Editing a nanobody against the KH-like domain of Der

The surface this nanobody covers lies on the KH-like domain of the GTPase Der from Flavobacterium johnsoniae. At its centre, a largely hydrophobic patch on the β-strands runs into a proline-containing loop. A strand arginine marks one edge, and the domain's N-terminal segment, leading into a helix, marks another. All structures and shifts in binding described here come from prediction, not from measurement.

The target sequence is QRISTSKFNEYMLKVIEAYPPPAMKGKYVKIKYCMQLPTQTPQFVFFANLPQYVKEPYKRYLENKIRDNWDFAGVPIDIYIREK

The starting nanobody is QWQLVESGGGLVQAGGSLRLSCTASGFTFSTYNMGWYRQTAGNEREWVAFIYTTGIIVYADSVKGRFTISRDNAKNTVYLQMNSLKPEDTAVYYCAAWRDENNTPSHWGQGTPVTVSS

Computed backbone of the complex, before any changes:
Amino acid sequence: QRISTSKFNEYMLKVIEAYPPPAMKGKYVKIKYCMQLPTQTPQFVFFANLPQYVKEPYKRYLENKIRDNWDFAGVPIDIYIREK
Amino acid sequence: QWQLVESGGGLVQAGGSLRLSCTASGFTFSTYNMGWYRQTAGNEREWVAFIYTTGIIVYADSVKGRFTISRDNAKNTVYLQMNSLKPEDTAVYYCAAWRDENNTPSHWGQGTPVTVSS
């Protein structure tokens, strides 16, 4: 399944706003933009100010929310966090 | 009829550099996102670097810090500057184009081979 950048941002930014990444070492982690990459398997990138602080439990949360709204049953999803 | 034509590939020693070019015709280049993929024999084609019409650039982890993607809309050309090349970068490199609505490449080049010898 292919998801437009606008539709993906519309949903996922609200998801992130409702439960933001945990603060790490007194610093707030912000994710302000995201998209699906044009790849054979579903791969997604989220742009953060401090990508090193977005840990596996939060990536799992993002994956679960992607699967809640779009059908990727039985398909592995890759999530990348990159610096804005 | 649209066309994407890659050039700049070849044989290079490890640690060397190459600059790939991909020139587009037959479609409105400035409205398309552009990207580079690569493929080795017996493996799936993997993404390398993307440059979006918005100016967003994304690199695969394996090339980040070594490769630079850029575009020149006046010349209908996307570039991949490949520095600090490793034997693992040996592949056929493909140029691709897409619009956001489908988020999948609609246009592919024929590929340009790159061999990095140790």
């Amino acid at each position: 399944q292919r998801i437009s950048t606008s539709k993906f941002n519309e949903y996922m930014l609200k998801v992130i706003e409702a439960y933001p990444p945990p603060a790490m070492k007194g610093k707030y982690v912000k994710i302000k933009y995201c998209m699906q990459l044009p790849t054979q398997t579903p791969q997604f990138v989220f742009f953060a100010n401090l990508p090193q602080y977005v840990k596996e439990p939060y990536k799992r949360y993002l994956e679960n929310k992607i699967r809640d709204n779009w059908d990727f049953a039985g398909v592995p999803i890759d999530i990348y966090i990159r610096e804005k | 009829q649209w066309q994407l034509v890659e050039s700049g590939g070849g044989l290079v020693q490890a640690g060397g550099s190459l600059r790939l070019s991909c020139t587009a015709s037959g479609f409105t280049f400035s409205t398309y996102n552009m990207g580079w993929y690569r493929q080795t024999a017996g493996n799936e084609r993997e993404w390398v670097a993307f440059i979006y019409t918005t100016g967003i650039i994304v690199y695969a982890d394996s090339v980040k810090g070594r490769f630079t993607i850029s575009r020149d809309n006046a010349k209908n050309t996307v570039y991949l500057q490949m520095n600090s090349l490793k034997p693992e970068d040996t592949a056929v490199y493909y140029c691709a184009a897409w619009r956001d609505e489908n988020n999948t490449p609609s246009h592919w080049g024929q590929g340009t081979p790159v061999t990095v010898s140790s």

Numbering is sequential along each chain and follows no antibody scheme. At the start, the binder's CDR2 lays F50, Y52, I56 and V58 across target Y33, M35, L37, P38 and F47. CDR3 meets target P38 with W98 and P105, and the N-terminal segment with N103 and T104. Framework residues Y37, W47 and D61 add polar contacts. Each variant is made from the running best and compared with it.

The variant D100→H/N103→L/P105→Q, all in CDR3, has far lower predicted affinity. It cannot be placed reliably on the target, so only the old contacts offer clues. Leucine cannot reproduce the side-chain hydrogen bonds from N103 to the backbone of target I3 and Q36, and glutamine puts a polar group where P105 lay against target P38. D100 only grazed the target, but no edit can be singled out.

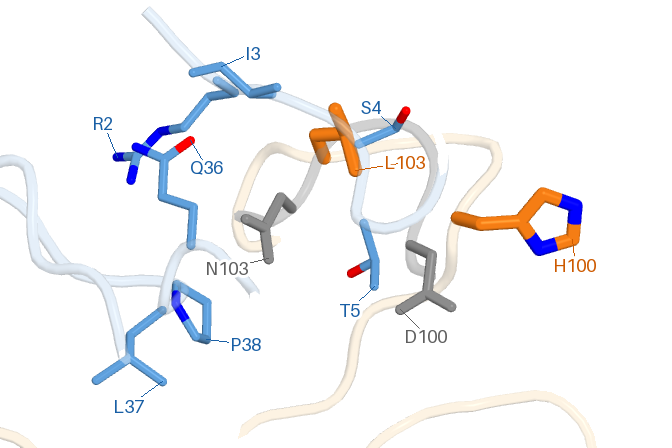
N103→L and D100→H are laid onto the earlier pose near target I3, T5 and Q36, with old side chains gray, new ones orange and target residues blue. The close-ups each come from a single predicted structure, whose polar contacts are dashed; the text counts only contacts that most of the models share.

With F50→Y/Y52→A/Y59→R in CDR2, the modelled interaction gets much weaker. Alanine is too short to keep the contact of Y52 with target M35. Y50 now reaches M35 but gives up target L37, and position 59 loses its backbone hydrogen bond to target R82, where the new arginine may also be repelled. The whole binder shifts, and framework W47 loses its hydrogen bond to target Q43.

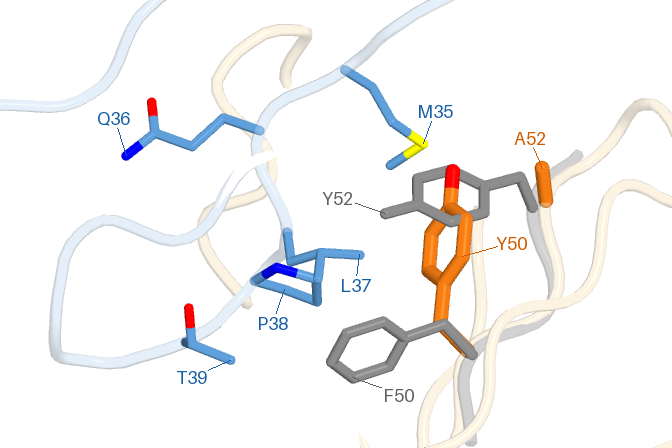
F50→Y and Y52→A are shown with target M35, L37 and P38.

F50→Y/W98→R/P105→V underperforms badly in silico, and no dependable pose emerges. All three original side chains rest on target P38. Adding a hydroxyl and a charge around that nonpolar ring is a plausible cause, though the effects cannot be separated.

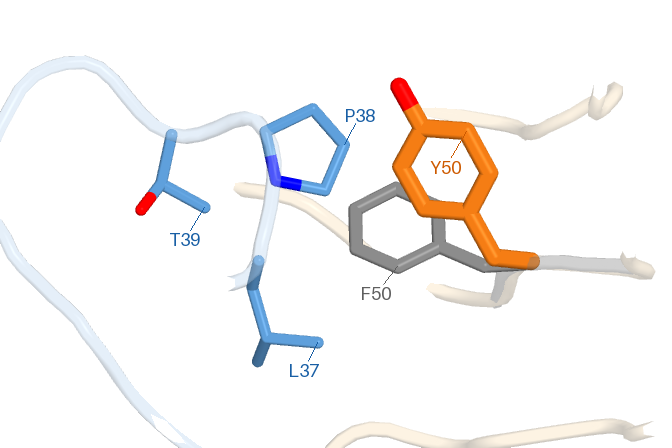
F50→Y is superimposed on the earlier pose beside target L37, P38 and T39.

T104→R, in CDR3, is predicted to be tolerated, with no real gain. The arginine lies against target R2 as the threonine did, bringing like charges together, while binder N103 gains a backbone hydrogen bond to R2. These effects may cancel, and the starting design remains the running best.

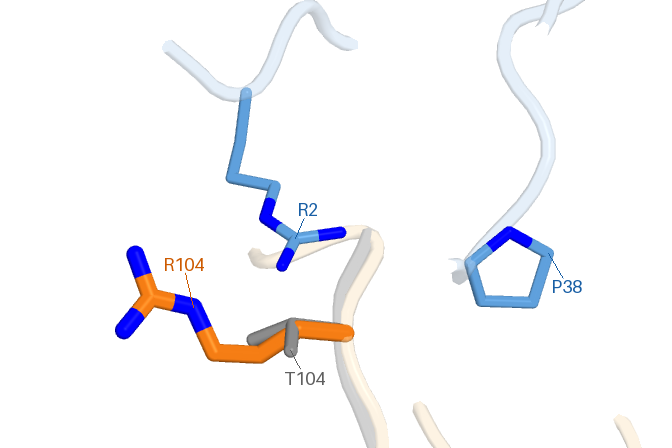
T104→R is shown with target R2 and P38.

Y52→L/W98→F/N103→D gives a far poorer predicted binder. The smaller L52 and F98 still touch target M35 and P38 respectively, but binder I56 loses M35. D103 lies against target R2 and no longer bonds to the backbone of I3 and Q36, perhaps because aspartate lacks the amide donor of asparagine. New backbone hydrogen bonds from binder D100 and N102 to R2 evidently do not compensate.

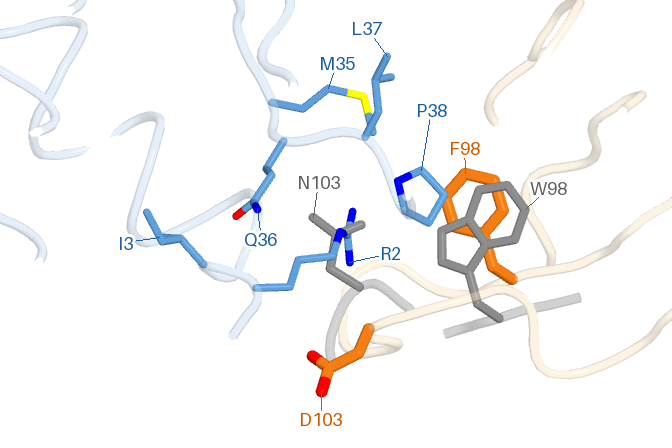
N103→D and W98→F appear with target R2, I3, Q36 and P38.

On its own, Y52→R is predicted to be severely damaging. The variant has no trustworthy pose to inspect. A flexible, charged side chain is presumably a poor substitute for an aromatic ring against the thioether of target M35.

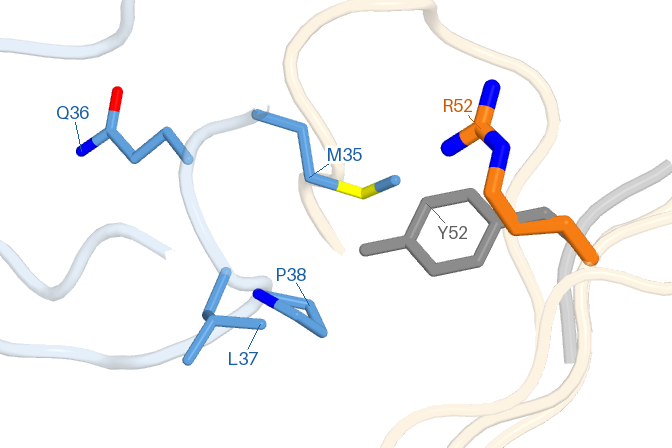
Y52→R is shown with target M35 through P38.

Predicted affinity is also lower for Y52→N, though less drastically. The short amide finds no steady partner, and binder F50 takes up the contact with target M35. Hydrogen bonds to target Q43, R82 and the I3 backbone disappear, suggesting that the tyrosine helps seat the whole interface.

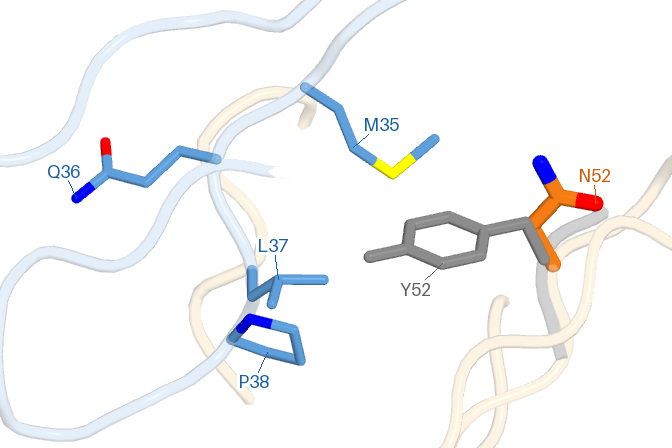
Y52→N appears alongside target M35, L37 and P38.

V58→L, in CDR2, outperforms the starting design in silico. Valine reached only target F47, whereas leucine touches both F47 and V45. The extra carbon probably fills this hydrophobic part of the strands more completely. This variant becomes the running best.

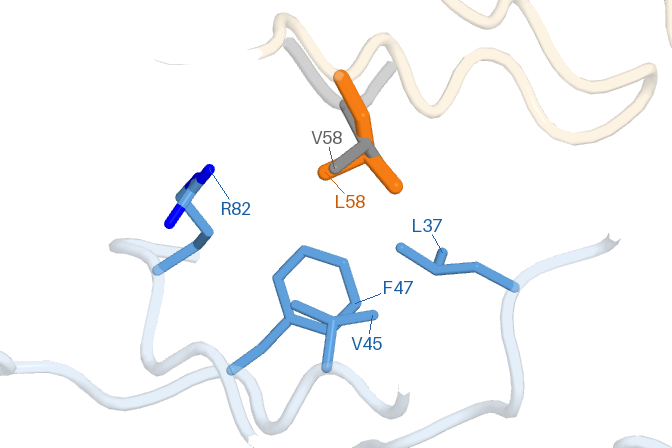
V58→L is shown with target L37, V45, F47 and R82.

Adding I56→V/N103→E/T104→Q makes the modelled interaction much weaker. The shorter V56 keeps target F47 but loses Y33 and M35. E103, like the aspartate before it, lies against target R2 and gives up the bonds to the I3 and Q36 backbone. Q104 finds the backbone of target T39, apparently too little to offset these losses.

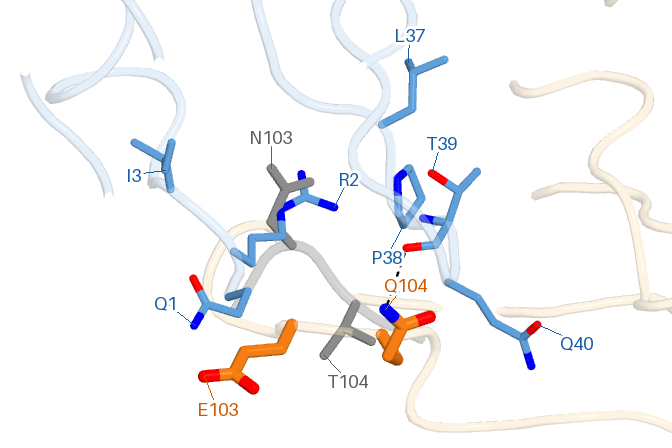
N103→E and T104→Q are drawn with target R2, I3, P38 and T39.

L58→K is a much poorer predicted binder, with no convincing placement on the target. Lysine would bring a charge onto target V45 and F47, where shedding its water is likely to be costly. The advantage of leucine thus seems to depend on nonpolar character as well as reach.

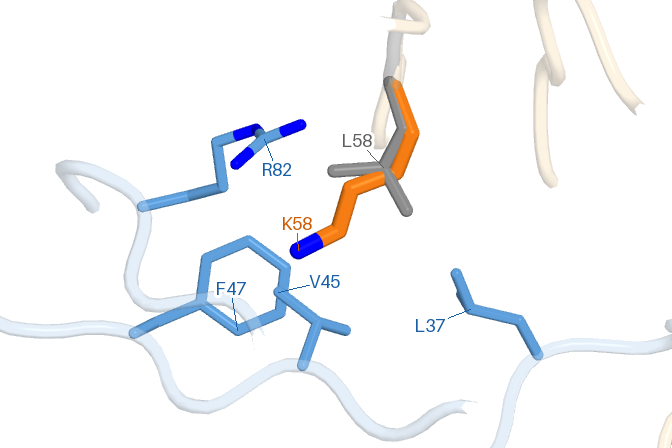
L58→K is laid onto the earlier pose near target V45, F47 and R82.

D100→S leaves predicted affinity about the same. This CDR3 aspartate only brushes target S4 and T5, and serine likewise just brushes T5, so there is probably little to lose. Contacts around target R2 rearrange and binder W47 picks up target Y80, without net benefit. The edit is not kept.

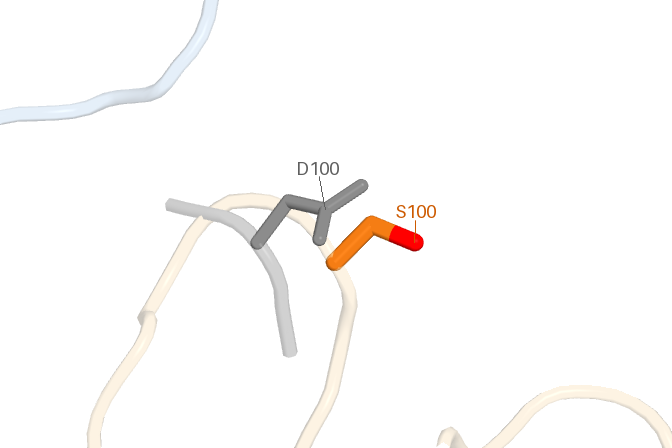
D100→S is shown with no target residue near enough to draw.

T54→N, in CDR2, is predicted to be advantageous. Threonine had no steady contact, and asparagine only skims target Y33. The clearer change is in CDR3, where D100 settles against target T5 with a backbone-to-backbone hydrogen bond and N103 also bonds to T5. The contacts do not explain how the edit produces that distant change. N54 joins L58 in the running best.

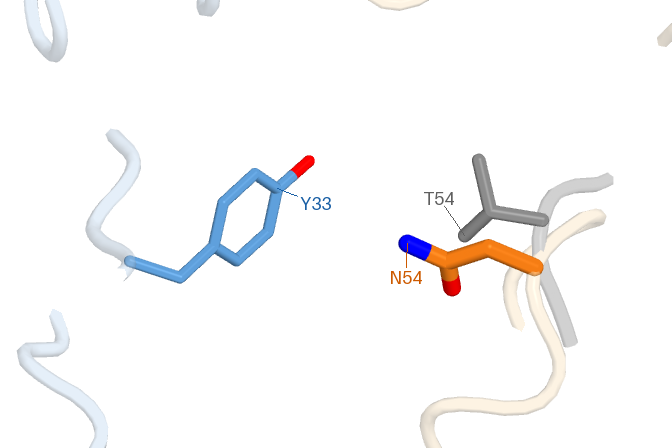
T54→N is shown beside target Y33.

P105→I performs on a par with the running best in silico and is not carried forward. Isoleucine covers target P38 as proline did, suggesting that the ring itself is dispensable. Binder E44 gains contact with target Q40, and N103 gains a backbone bond to target R2 while T104 lets go of it.

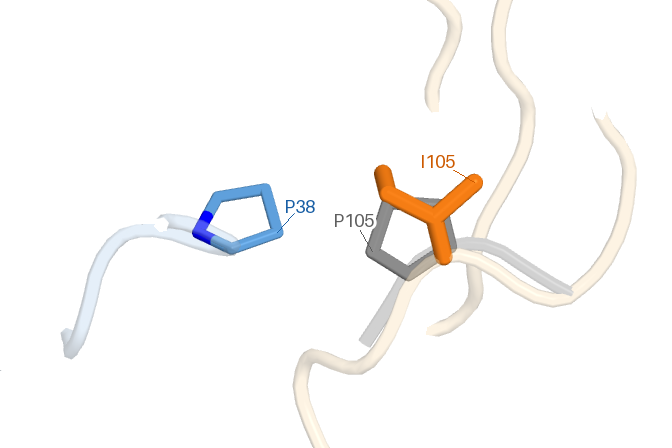
P105→I is drawn next to target P38.

For L58→Y/D100→L/P105→Y, predicted affinity is far lower, and the pose is unresolved. The tyrosines may be too bulky for the spaces by target F47 and P38, and leucine may disturb the fit of position 100 against target T5. Any of these could be responsible.

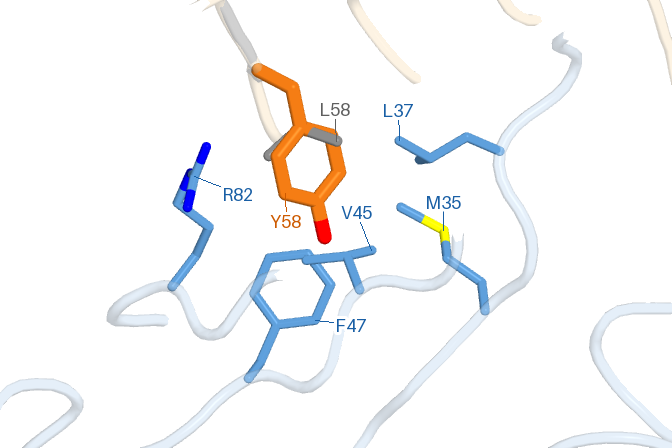
L58→Y is overlaid on the earlier pose among target M35, L37, V45 and F47.

The modelled interaction gets much weaker with Y52→F. Only a hydroxyl is removed, and the ring still lies on target M35. Yet binder I56 loses M35, and D100 loses both its packing and its backbone bond with target T5. The hydroxyl may help position the binder, but it has no evident hydrogen-bond partner on the target, so the size of the effect is not fully explained.

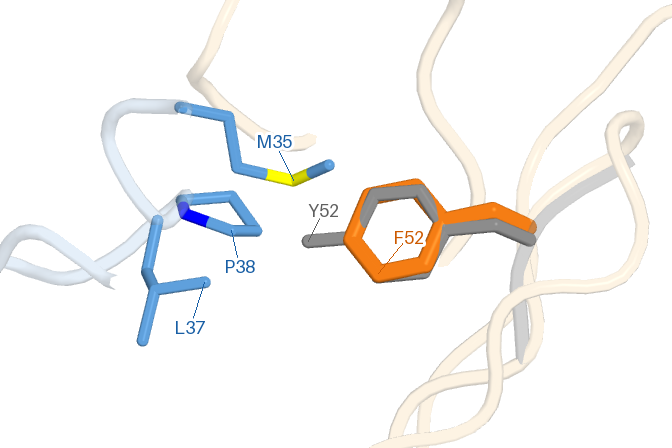
Y52→F is shown with target M35, L37 and P38.

T104→R, now made alongside N54 and L58, again leaves predicted affinity essentially unchanged. The hydrogen bond from threonine to target R2 gives way to a close approach of like charges, but the packing remains and binder N103 gains a backbone bond to R2. The running best keeps T104.

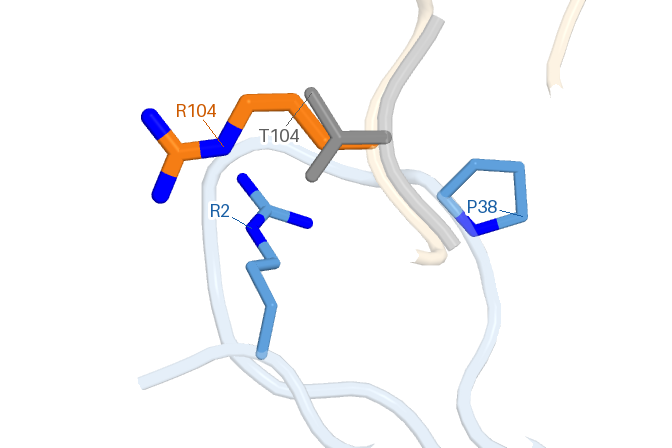
T104→R appears with target R2 and P38.

N102→T/T104→R/P105→A gives a better predicted binder and becomes the running best. T102 only grazes target R2 and I3, as asparagine did. R104 rests on R2, this time without the charges coming close, while A105 makes little contact with target P38 and N103 loses its bond to the target Q36 backbone. These contacts do not account for the gain. Since T104→R alone is neutral, one or both neighbouring edits seem necessary, perhaps by letting CDR3 settle differently.

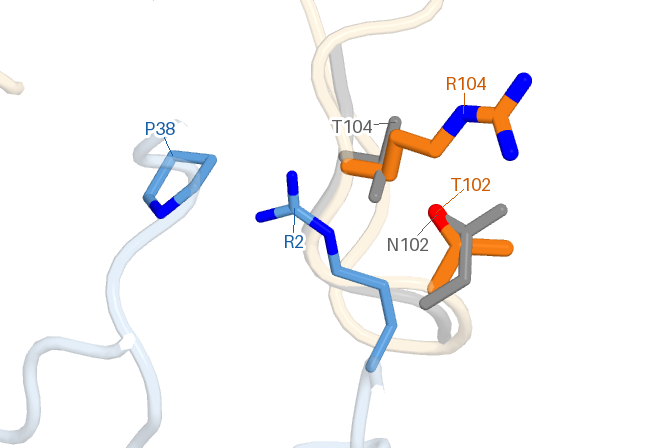
T104→R and N102→T are shown with target R2 and P38.

The best design overall carries T54→N/V58→L/N102→T/T104→R/P105→A. Its predicted affinity is far higher than that of the starting nanobody, and its interface is modelled with confidence, with N54 now hydrogen-bonded to target Y33.

Its sequence is QWQLVESGGGLVQAGGSLRLSCTASGFTFSTYNMGWYRQTAGNEREWVAFIYTNGIILYADSVKGRFTISRDNAKNTVYLQMNSLKPEDTAVYYCAAWRDETNRASHWGQGTPVTVSS

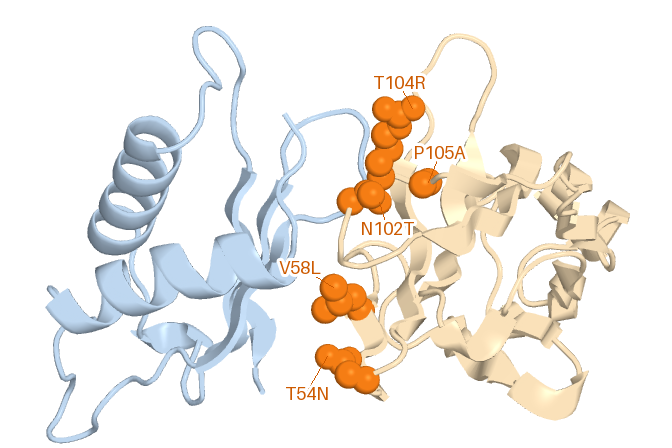
The whole final complex is shown with the target pale blue, the binder pale orange and the side chains that differ from the start as orange spheres.

Against this target, the predictions favor a closely fitted, mostly nonpolar CDR2. That means tyrosine at 52 against target M35, leucine at 58 over V45 and F47, and asparagine at 54 beside Y33. Binder I56, spanning target Y33, M35 and F47, and binder F50 and W98 around target P38 also look worth keeping, although they change only in combined edits. The unedited framework supports them: Y37 bonds to the target P38 backbone, W47 covers target L37 and T39 and bonds to Q43, and D61 forms a salt bridge with target R82.

Along the target's N-terminal segment, the predictions favor hydrogen bonding from the backbone of binder position 100 and from asparagine at 103, though the evidence for that asparagine also comes from combined edits. There is more freedom at 104, which accepts threonine or arginine, and at 105, which accepts modest nonpolar residues, with T102, R104 and A105 the preferred combination. The changes to avoid are replacing Y52, even with phenylalanine, and putting a charge such as lysine at 58. With less certainty, the same goes for shortening I56, placing leucine or an acid at 103, and crowding target P38 with polar or charged side chains.